Designing a nanobody against non-histone chromosomal protein 6

The most distinctive residue of this site is the target's F52, an aromatic side chain that several binder residues pack against at once. The target is non-histone chromosomal protein 6 from leotiomyceta, a small DNA-binding protein. Around F52 lie two other kinds of surface: a greasy patch that includes target L29, M33 and Y32, and a polar, mostly basic face with R27, R40, R44 and K64, plus the acidic E41.

Target sequence: MPKEAKAKKAPKGRTEKKKKDPNAPKRGLSAYMFFANEQRENVREENPGITFGQVGKVLGERWKALNDKQRTPYEAKAAQDKKRYEDEKASYNADAEEEESS

The binder is a nanobody, numbered sequentially along its chain. In the starting design, CDR1 offers D28, F31 and D33, CDR2 offers S50, E52, I53 and K56, and CDR3 offers L98, L100, E104 and A105.

Starting binder sequence: QVKLQESGGGLVQPGESLTLSCAVSVRDFSFYDVGWYRQAPGKQREMVASIEINGKTNYLDSVKGRFTVSRDNTKNTVKLQMNSLKPEDTAIYYCNALLLADGEAYQYWGQGTQVTVSS

Modelled complex:
């Protein structure tokens, strides 16, 4: 287990620590996650009986084998989803600030 | 740290039902695929049911129609409804979470919960 990772800067604990709000925005998917979602079924069809973890291994290998041109559409989807998340997060935070308590 | 905790196991008679629950202590639970595996004594661990981040479910043929997996991303839980239980379903049931990140596949396992089906 590597120790060299910088200490992760956890957000300062506060009363705002999240309760599981079903309306809170979902974080954006990475390019790899978009690729994996698109390709999961293909991997299962090509490998009947493949296990849950083995699907993940095959997807990772296929992702690493892509060249930059092949990755570009997934990077575009990830960038769009990051923007979607940031816009929703801004609206969510604005609504929380405007919420007037009785 | 990713922690998975199963609950809901027990001793039941054939034909009865149980609901297993898996609580997954992670930040972005909606990024994790979750599966249920089981292992009987002297047997290999086998996947029973899974539910992917997009909601797609997969089942072992011998449990189709009897078992149903579902997830609640607001409570970070996955449930396995097991109906019409048979002695062959006796096993330790494990929850497994899969995160696909950075071209890798990371698996995390719970401690397991015992399900025993006997007359």
């Amino acid at each position: 287990m590597p120790k060299e990772a910088k200490a992760k800067k956890a957000p300062k604990g506060r009363t705002e620590k999240k309760k599981k709000d079903p309306n809170a925005p979902k974080r954006g998917l990475s390019a790899y996650m978009f690729f994996a979602n698109e390709q999961r079924e293909n991997v299962r069809e090509e490998n009947p009986g493949i296990t849950f973890g083995q699907v993940g291994k095959v997807l990772g290998e296929r992702w690493k084998a892509l060249n930059d041109k092949q990755r570009t559409p997934y990077e575009a989807k990830a960038a769009q989803d990051k923007k979607r998340y940031e816009d929703e997060k801004a609206s969510y935070n604005a609504d929380a600030e405007e919420e007037e308590s009785s | 740290q990713v922690k998975l905790q199963e609950s809901g196991g027990g001793l039941v008679q054939p034909g009865e039902s149980l609901t297993l629950s898996c609580a997954v202590s992670v930040r972005d639970f909606s990024f994790y695929d979750v599966g249920w595996y089981r292992q009987a004594p002297g047997k290999q661990r086998e996947m029973v049911a899974s539910i992917e981040i997009n909601g797609k479910t997969n089942y072992l043929d011998s449990v189709k129609g009897r078992f149903t997996v579902s997830r609640d991303n607001t409570k970070n839980t996955v449930k396995l409804q097991m109906n019409s239980l048979k002695p062959e379903d006796t096993a330790i049931y494990y929850c497994n979470a899969l995160l696909l990140a950075d071209g890798e596949a990371y698996q995390y396992w719970g401690q397991g919960t015992q399900v025993t089906v006997s007359s």

Structures and binding outcomes alike are computed from predicted interfaces; none has been measured. Each candidate is compared with the incumbent, the best design so far.

Candidate 1. The substitution is L100->R, in CDR3. In the incumbent, L100 packs on target Y32 and G56. When L100->R is applied, predicted contact with the target should weaken greatly, so the incumbent stays. The model does not place R100 reliably. A likely reason is that a positive charge suits neither the greasy pocket around Y32 nor the basic residues nearby.

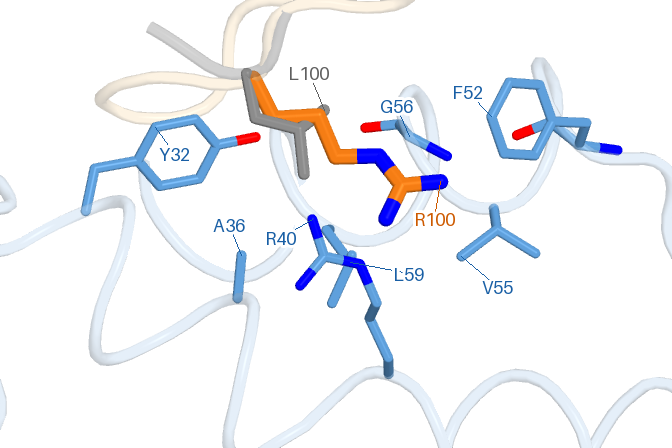
L100->R laid onto the earlier design's pose, near target Y32, A36, R40, F52, V55, G56 and L59, with the old side chain gray, the new one orange and the target's residues blue. In every panel, a dashed line is a polar contact in that particular model; a bond that most other predictions lack is treated as absent in the text.

Candidate 2. The substitution is N58->Y, beside CDR2's contact surface, where N58 only grazes target R44. Within the binder, this change does not alter its predicted affinity for the target, and the incumbent stays. Y58 does pack on R44, but this added contact at the edge of the site appears to bring no net benefit.

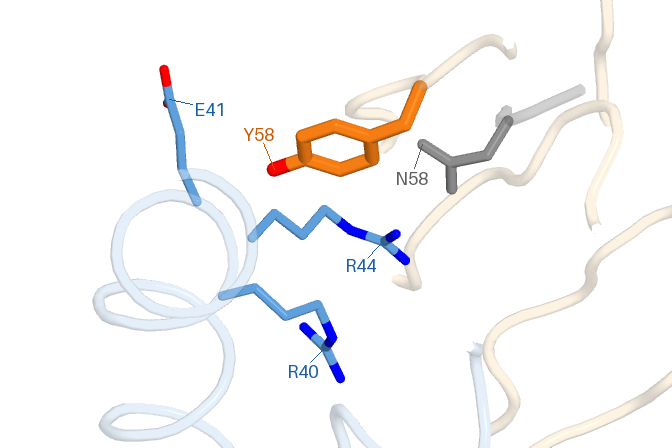
N58->Y with target R40, E41 and R44.

Candidate 3. Two substitutions come together: D33->S in CDR1 and S50->N in CDR2. D33 forms a salt bridge with target R40 and packs on F52; S50 also packs on F52. If the incumbent is edited this way, it is predicted to bind far less strongly, and it is not replaced. Neither new residue has a dependable modelled position. Losing the negative charge opposite R40 probably hurts, though the pair cannot be separated.

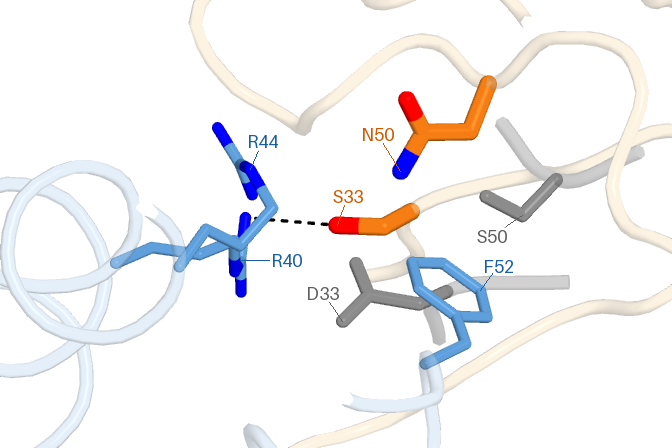
D33->S and S50->N with target R40, R44 and F52.

Candidate 4. The substitutions are S50->Y and L100->M. S50 packs on target F52, and L100 on Y32 and G56. Re: this pair on the incumbent, the prediction is looser binding, so the incumbent stays. The new contacts cannot be read with confidence. Tyrosine is much larger than serine and may crowd F52, but methionine's share of the loss is unknown.

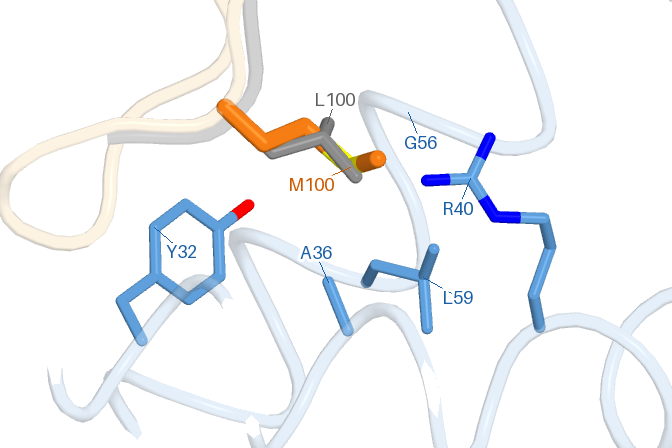
L100->M with target Y32, A36, R40, G56 and L59.

Candidate 5. The substitution is I53->L, in CDR2, where I53 packs on target N37. Against the incumbent, I53->L is predicted to leave an unchanged binder, and the incumbent is kept. L53 makes only light contact with N37 and R40. The two side chains are similar in size and greasiness, which plausibly explains the tie.

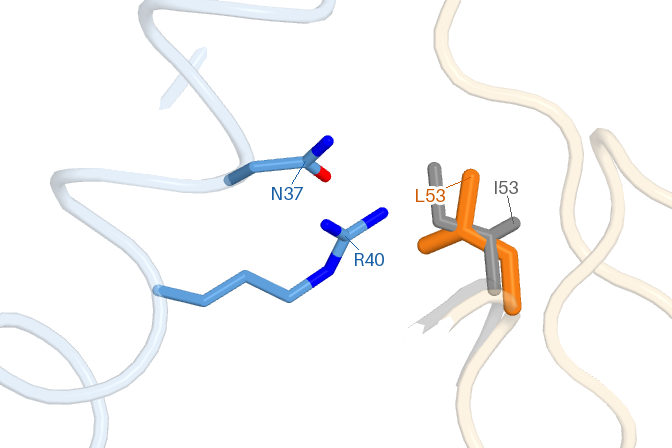
I53->L with target N37 and R40.

Candidate 6. Three substitutions arrive together: I53->F, L100->Y and Q107->E. I53 packs on target N37, L100 on Y32 and G56, and Q107 sits lightly against G53. With them applied, predicted contact with the target should strengthen, and this candidate becomes the incumbent. F53 now packs on L29, M33, N37 and R40; Y100 packs on Y32, A36 and L59; E107's side chain hydrogen-bonds to the backbone of G53. The binder also shifts, and E52 gains a salt bridge with R40. Larger aromatic side chains probably cover more of the greasy surface, but no single substitution can be credited.

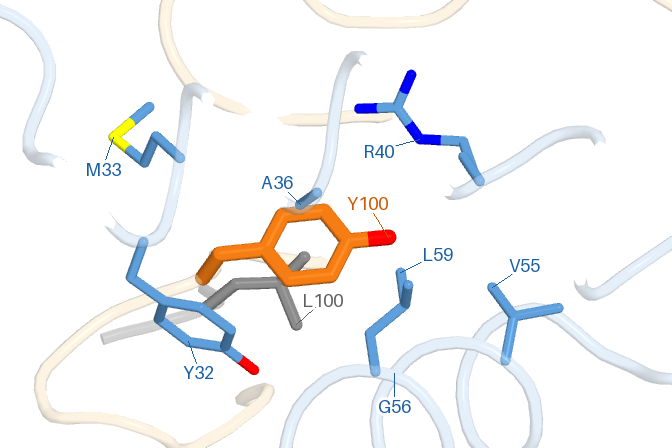
L100->Y with target Y32, M33, A36, R40, V55, G56 and L59.

Candidate 7. The substitutions are F31->Y in CDR1 and E52->D in CDR2. F31 packs on target R27, L29 and M33; E52 packs on R40 and forms salt bridges with R40 and R44. Within the binder, this pair decreases its predicted affinity for the target, and the incumbent stays. Y31 keeps its packing and adds hydrogen bonds to the backbone of R27 and G28, while D52 keeps R40 but loses R44. The shorter acid's reduced reach may be the cost.

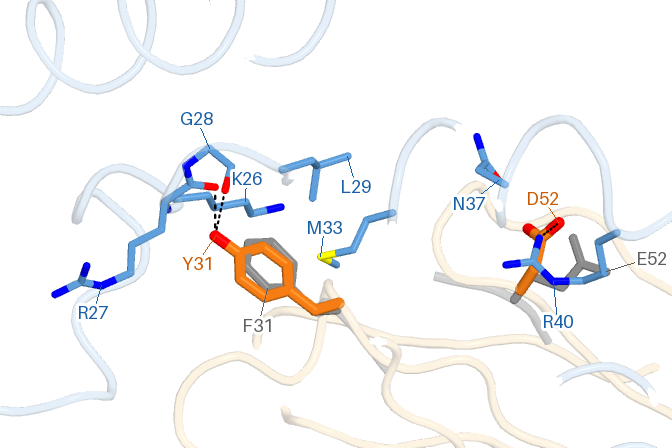
F31->Y and E52->D with target K26, R27, G28, L29, M33, N37 and R40.

Candidate 8. The substitution is A105->S, in CDR3, where A105 packs on target G56. If the incumbent is edited by A105->S, it is predicted to bind more strongly, and the edited binder becomes the incumbent. S105 still packs on G56. Elsewhere, Y100 gains a hydrogen bond to R40, while E104 loses a backbone hydrogen bond to Y32. Serine is small enough to fit where alanine did, but these contacts do not fully explain the gain.

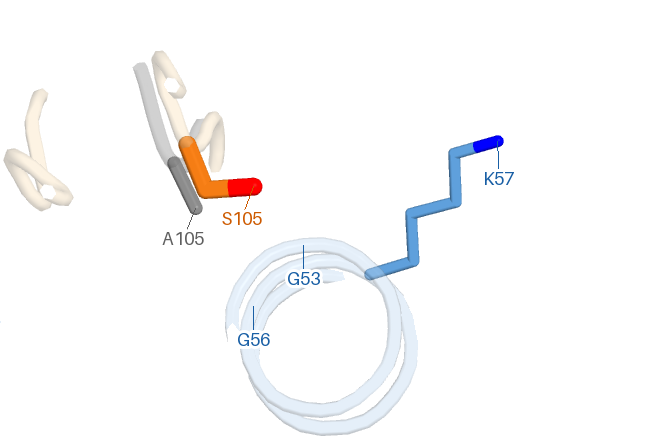
A105->S with target G53, G56 and K57.

Candidate 9. The substitutions are D33->E and N54->G. D33 bridges to target R40 and packs on F52; N54, in CDR2, packs on N37 and hydrogen-bonds to it. Re: this pair on the incumbent, the prediction is far looser binding, so the incumbent stays. E33 keeps the salt bridge but not the packing on F52, G54 has no lasting contact, and Y100 loses its hydrogen bond to R40. Glycine has no side chain to replace what asparagine offered, which probably contributes.

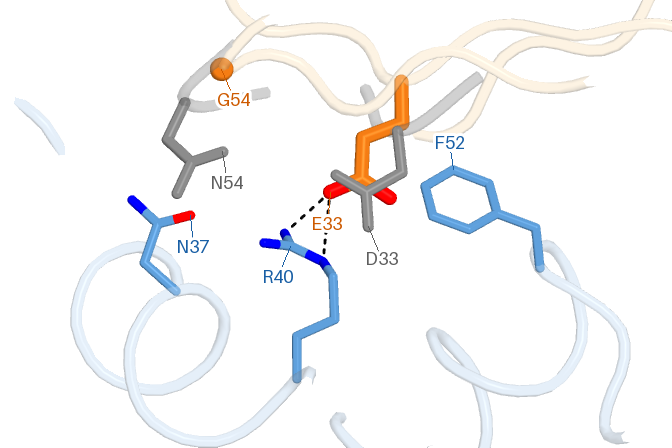
D33->E and N54->G with target N37, R40 and F52.

Candidate 10. Three CDR2 substitutions come together: S50->I, F53->Q and N54->Y. S50 packs on target F52, F53 on L29, M33, N37 and R40, and N54 both packs on and hydrogen-bonds to N37. Against the incumbent, the trio is predicted to leave a much poorer binder, and it is not adopted. I50 still packs on F52 and Y54 on N37, but Q53 keeps only a hydrogen bond to N37. Replacing an aromatic ring with a polar chain on the greasy patch is a likely cause.

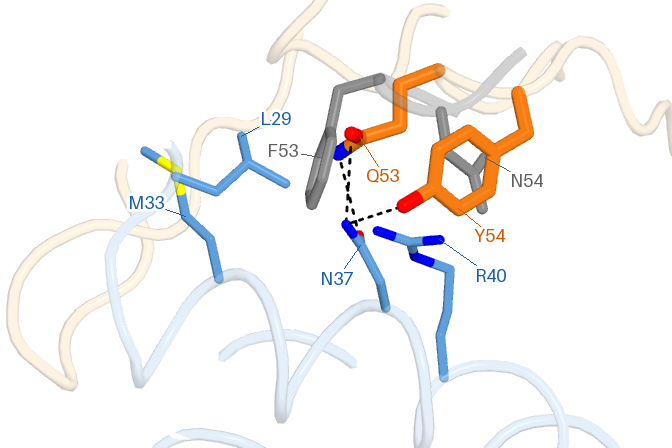
F53->Q and N54->Y with target L29, M33, N37 and R40.

Candidate 11. The substitutions are D33->E and F53->E. D33 bridges to target R40 and packs on F52; F53 covers L29, M33, N37 and R40. With both applied, predicted contact with the target should weaken sharply, leaving the incumbent in place. Neither glutamate can be positioned with confidence. A charged group at 53 probably sits poorly against L29 and M33, even with R40 close by.

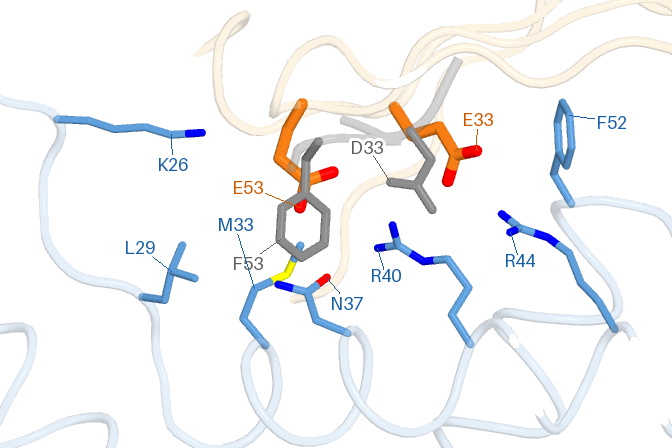
F53->E and D33->E with target K26, L29, M33, N37, R40, R44 and F52.

Candidate 12. The substitutions are F31->N, E52->D and F53->I. F31 packs on target R27, L29 and M33; E52 bridges to R40 and R44; F53 packs on L29, M33, N37 and R40. Within the binder, this trio greatly decreases its predicted affinity for the target, and the incumbent stays. No trustworthy contacts emerge for the new residues. Removing two aromatic rings from one greasy patch probably matters, though the shares are unresolved.

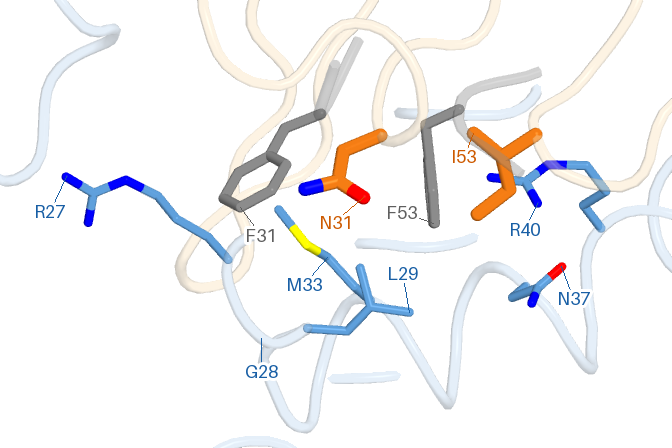
F53->I and F31->N with target R27, G28, L29, M33, N37 and R40.

Candidate 13. The substitution is D33->G, alone. D33 forms a salt bridge with target R40 and packs on F52. If the incumbent is edited by D33->G, it is predicted to bind less strongly, so it remains the incumbent. G33 merely brushes F52, though E52 now packs there. With no side chain, glycine cannot answer R40's charge, the likeliest reason for the loss.

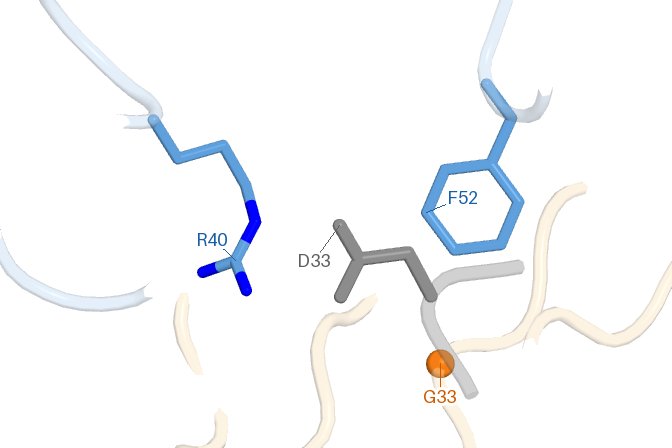
D33->G with target R40 and F52.

Candidate 14. The substitution is G103->E, in CDR3, where G103 lies lightly near target Y32, G60, W63 and K64. Re: G103->E on the incumbent, the prediction is looser binding, and the incumbent stays. E103 packs on W63, L98 gains G56 and Y100 gains M33, but F31 loses L29 and Y100 loses L59. The larger side chain may disturb packing elsewhere.

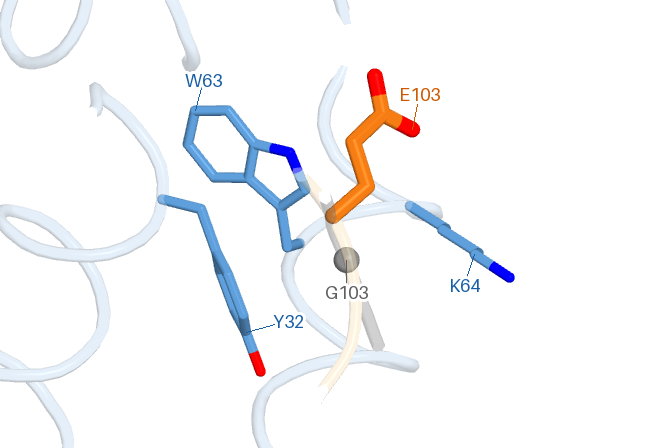
G103->E with target Y32, W63 and K64.

Candidate 15. The substitutions are D28->N, L98->M and E107->K. D28 bridges to target R27, L98 packs on F52, and E107's side chain hydrogen-bonds to the backbone of G53. Against the incumbent, they are predicted to leave a far poorer binder, and it keeps its place. The new contacts are too uncertain to interpret. Two negative charges are lost and a positive one added against a largely basic surface, a plausible cause.

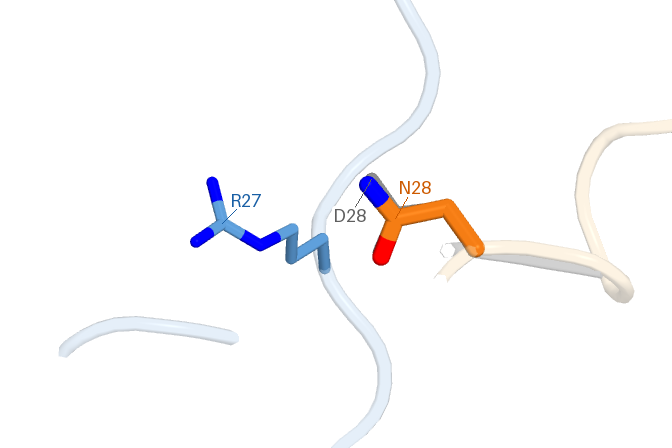
D28->N laid onto the earlier design's pose, with target R27.

Candidate 16. The substitutions are D28->T, F31->W and L98->F. D28 bridges to target R27, F31 packs on R27, L29 and M33, and L98 packs on F52. With all three applied, predicted contact with the target should weaken greatly, so the incumbent stays. The modelled placement is again unreliable. Threonine cannot replace aspartate's charge, and the two bulkier rings may not fit, but the effects are not separated.

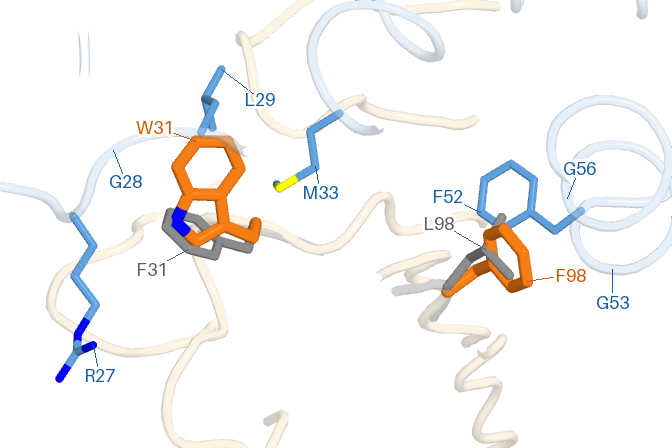
F31->W and L98->F laid onto the earlier design's pose, with target R27, G28, L29, M33, F52, G53 and G56.

Candidate 17. The substitutions are E52->Y and N54->S, both in CDR2. E52 packs on target R40 and bridges to R40 and R44; N54 packs on and hydrogen-bonds to N37. Within the binder, this pair increases its predicted affinity for the target, and the candidate becomes the incumbent. Y52 packs on R40, E41 and F52 and hydrogen-bonds to E41 and R44. S54 makes only slight contact with N37 and R40, and Y100 loses its hydrogen bond to R40. Tyrosine, both aromatic and polar, probably makes up for the lost charge, though N54->S was not tested alone.

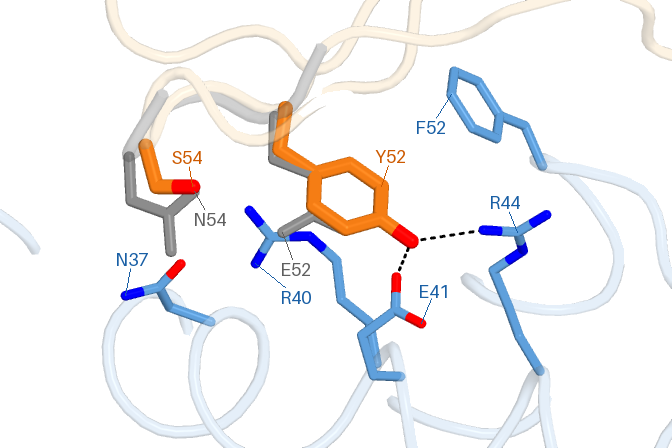
E52->Y and N54->S with target N37, R40, E41, R44 and F52.

Candidate 18. The substitutions are G35->D, K56->R and A101->I. G35 lies close to target F52, K56 packs on E41 and bridges to it, and A101 sits near Y32, with G35 and A101 touching only lightly. If the incumbent is edited this way, it is predicted to bind far less strongly, and it is retained. The new residues have no reliable placement. Arginine preserves lysine's charge, so the added bulk at 35 and 101 is a plausible culprit, but not an isolated one.

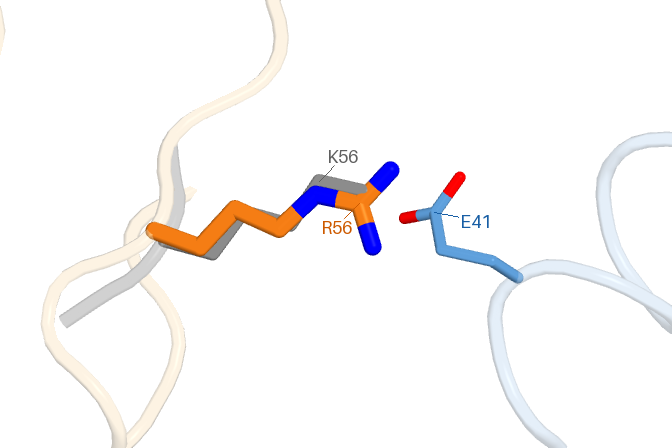
K56->R laid onto the earlier design's pose, with target E41.

The overall best is therefore candidate 17, which carries I53->F, L100->Y, Q107->E, A105->S, E52->Y and N54->S. It is predicted to bind far more strongly than the starting design, with moderate confidence in its modelled interface.

Final binder sequence: QVKLQESGGGLVQPGESLTLSCAVSVRDFSFYDVGWYRQAPGKQREMVASIYFSGKTNYLDSVKGRFTVSRDNTKNTVKLQMNSLKPEDTAIYYCNALLYADGESYEYWGQGTQVTVSS

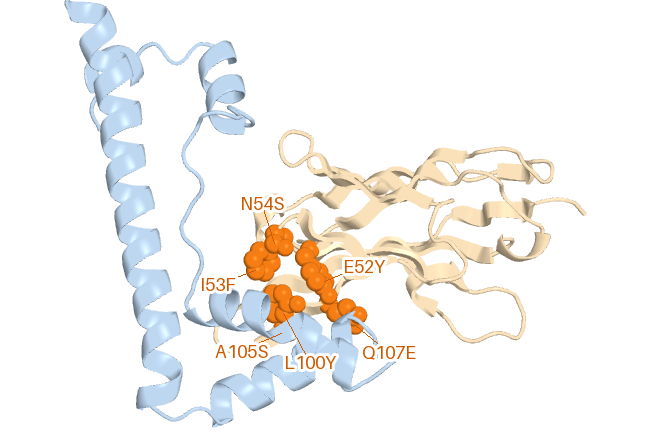
The whole final complex, with the target pale blue, the binder pale orange and the side chains that differ from the start shown as orange spheres.

What this target wants from a binder, as far as the predictions favor, is aromatic cover over its greasy surface and well-placed charge around it. At 53, phenylalanine is favored over L29 and M33; isoleucine and leucine are about equal in the starting design, while candidates with glutamine or glutamate there fare badly. At 100, tyrosine suits the Y32, A36 and L59 pocket, and arginine should be avoided. At 31, phenylalanine is best kept. Around F52, the predictions favor small serine at 50 and leucine at 98, though their replacements were only tested in combinations.

For charge, aspartate at 33 is the clearest need: glycine alone costs predicted binding, and every candidate with serine or glutamate there does worse too. Aspartate at 28 faces R27, lysine at 56 faces E41, and glutamate at 107 reaches the backbone of G53; all three are worth keeping, though their evidence comes from combined edits. At 52, tyrosine is favored over glutamate, with serine at 54 alongside it, and shortening glutamate to aspartate is not supported. Serine at 105 is favored on its own evidence, and glycine at 103 should not become glutamate. Above all, avoid polar or charged groups over the greasy patch, the loss of acids facing arginines, and the assumption that a new contact, like that of tyrosine at 58, must improve binding.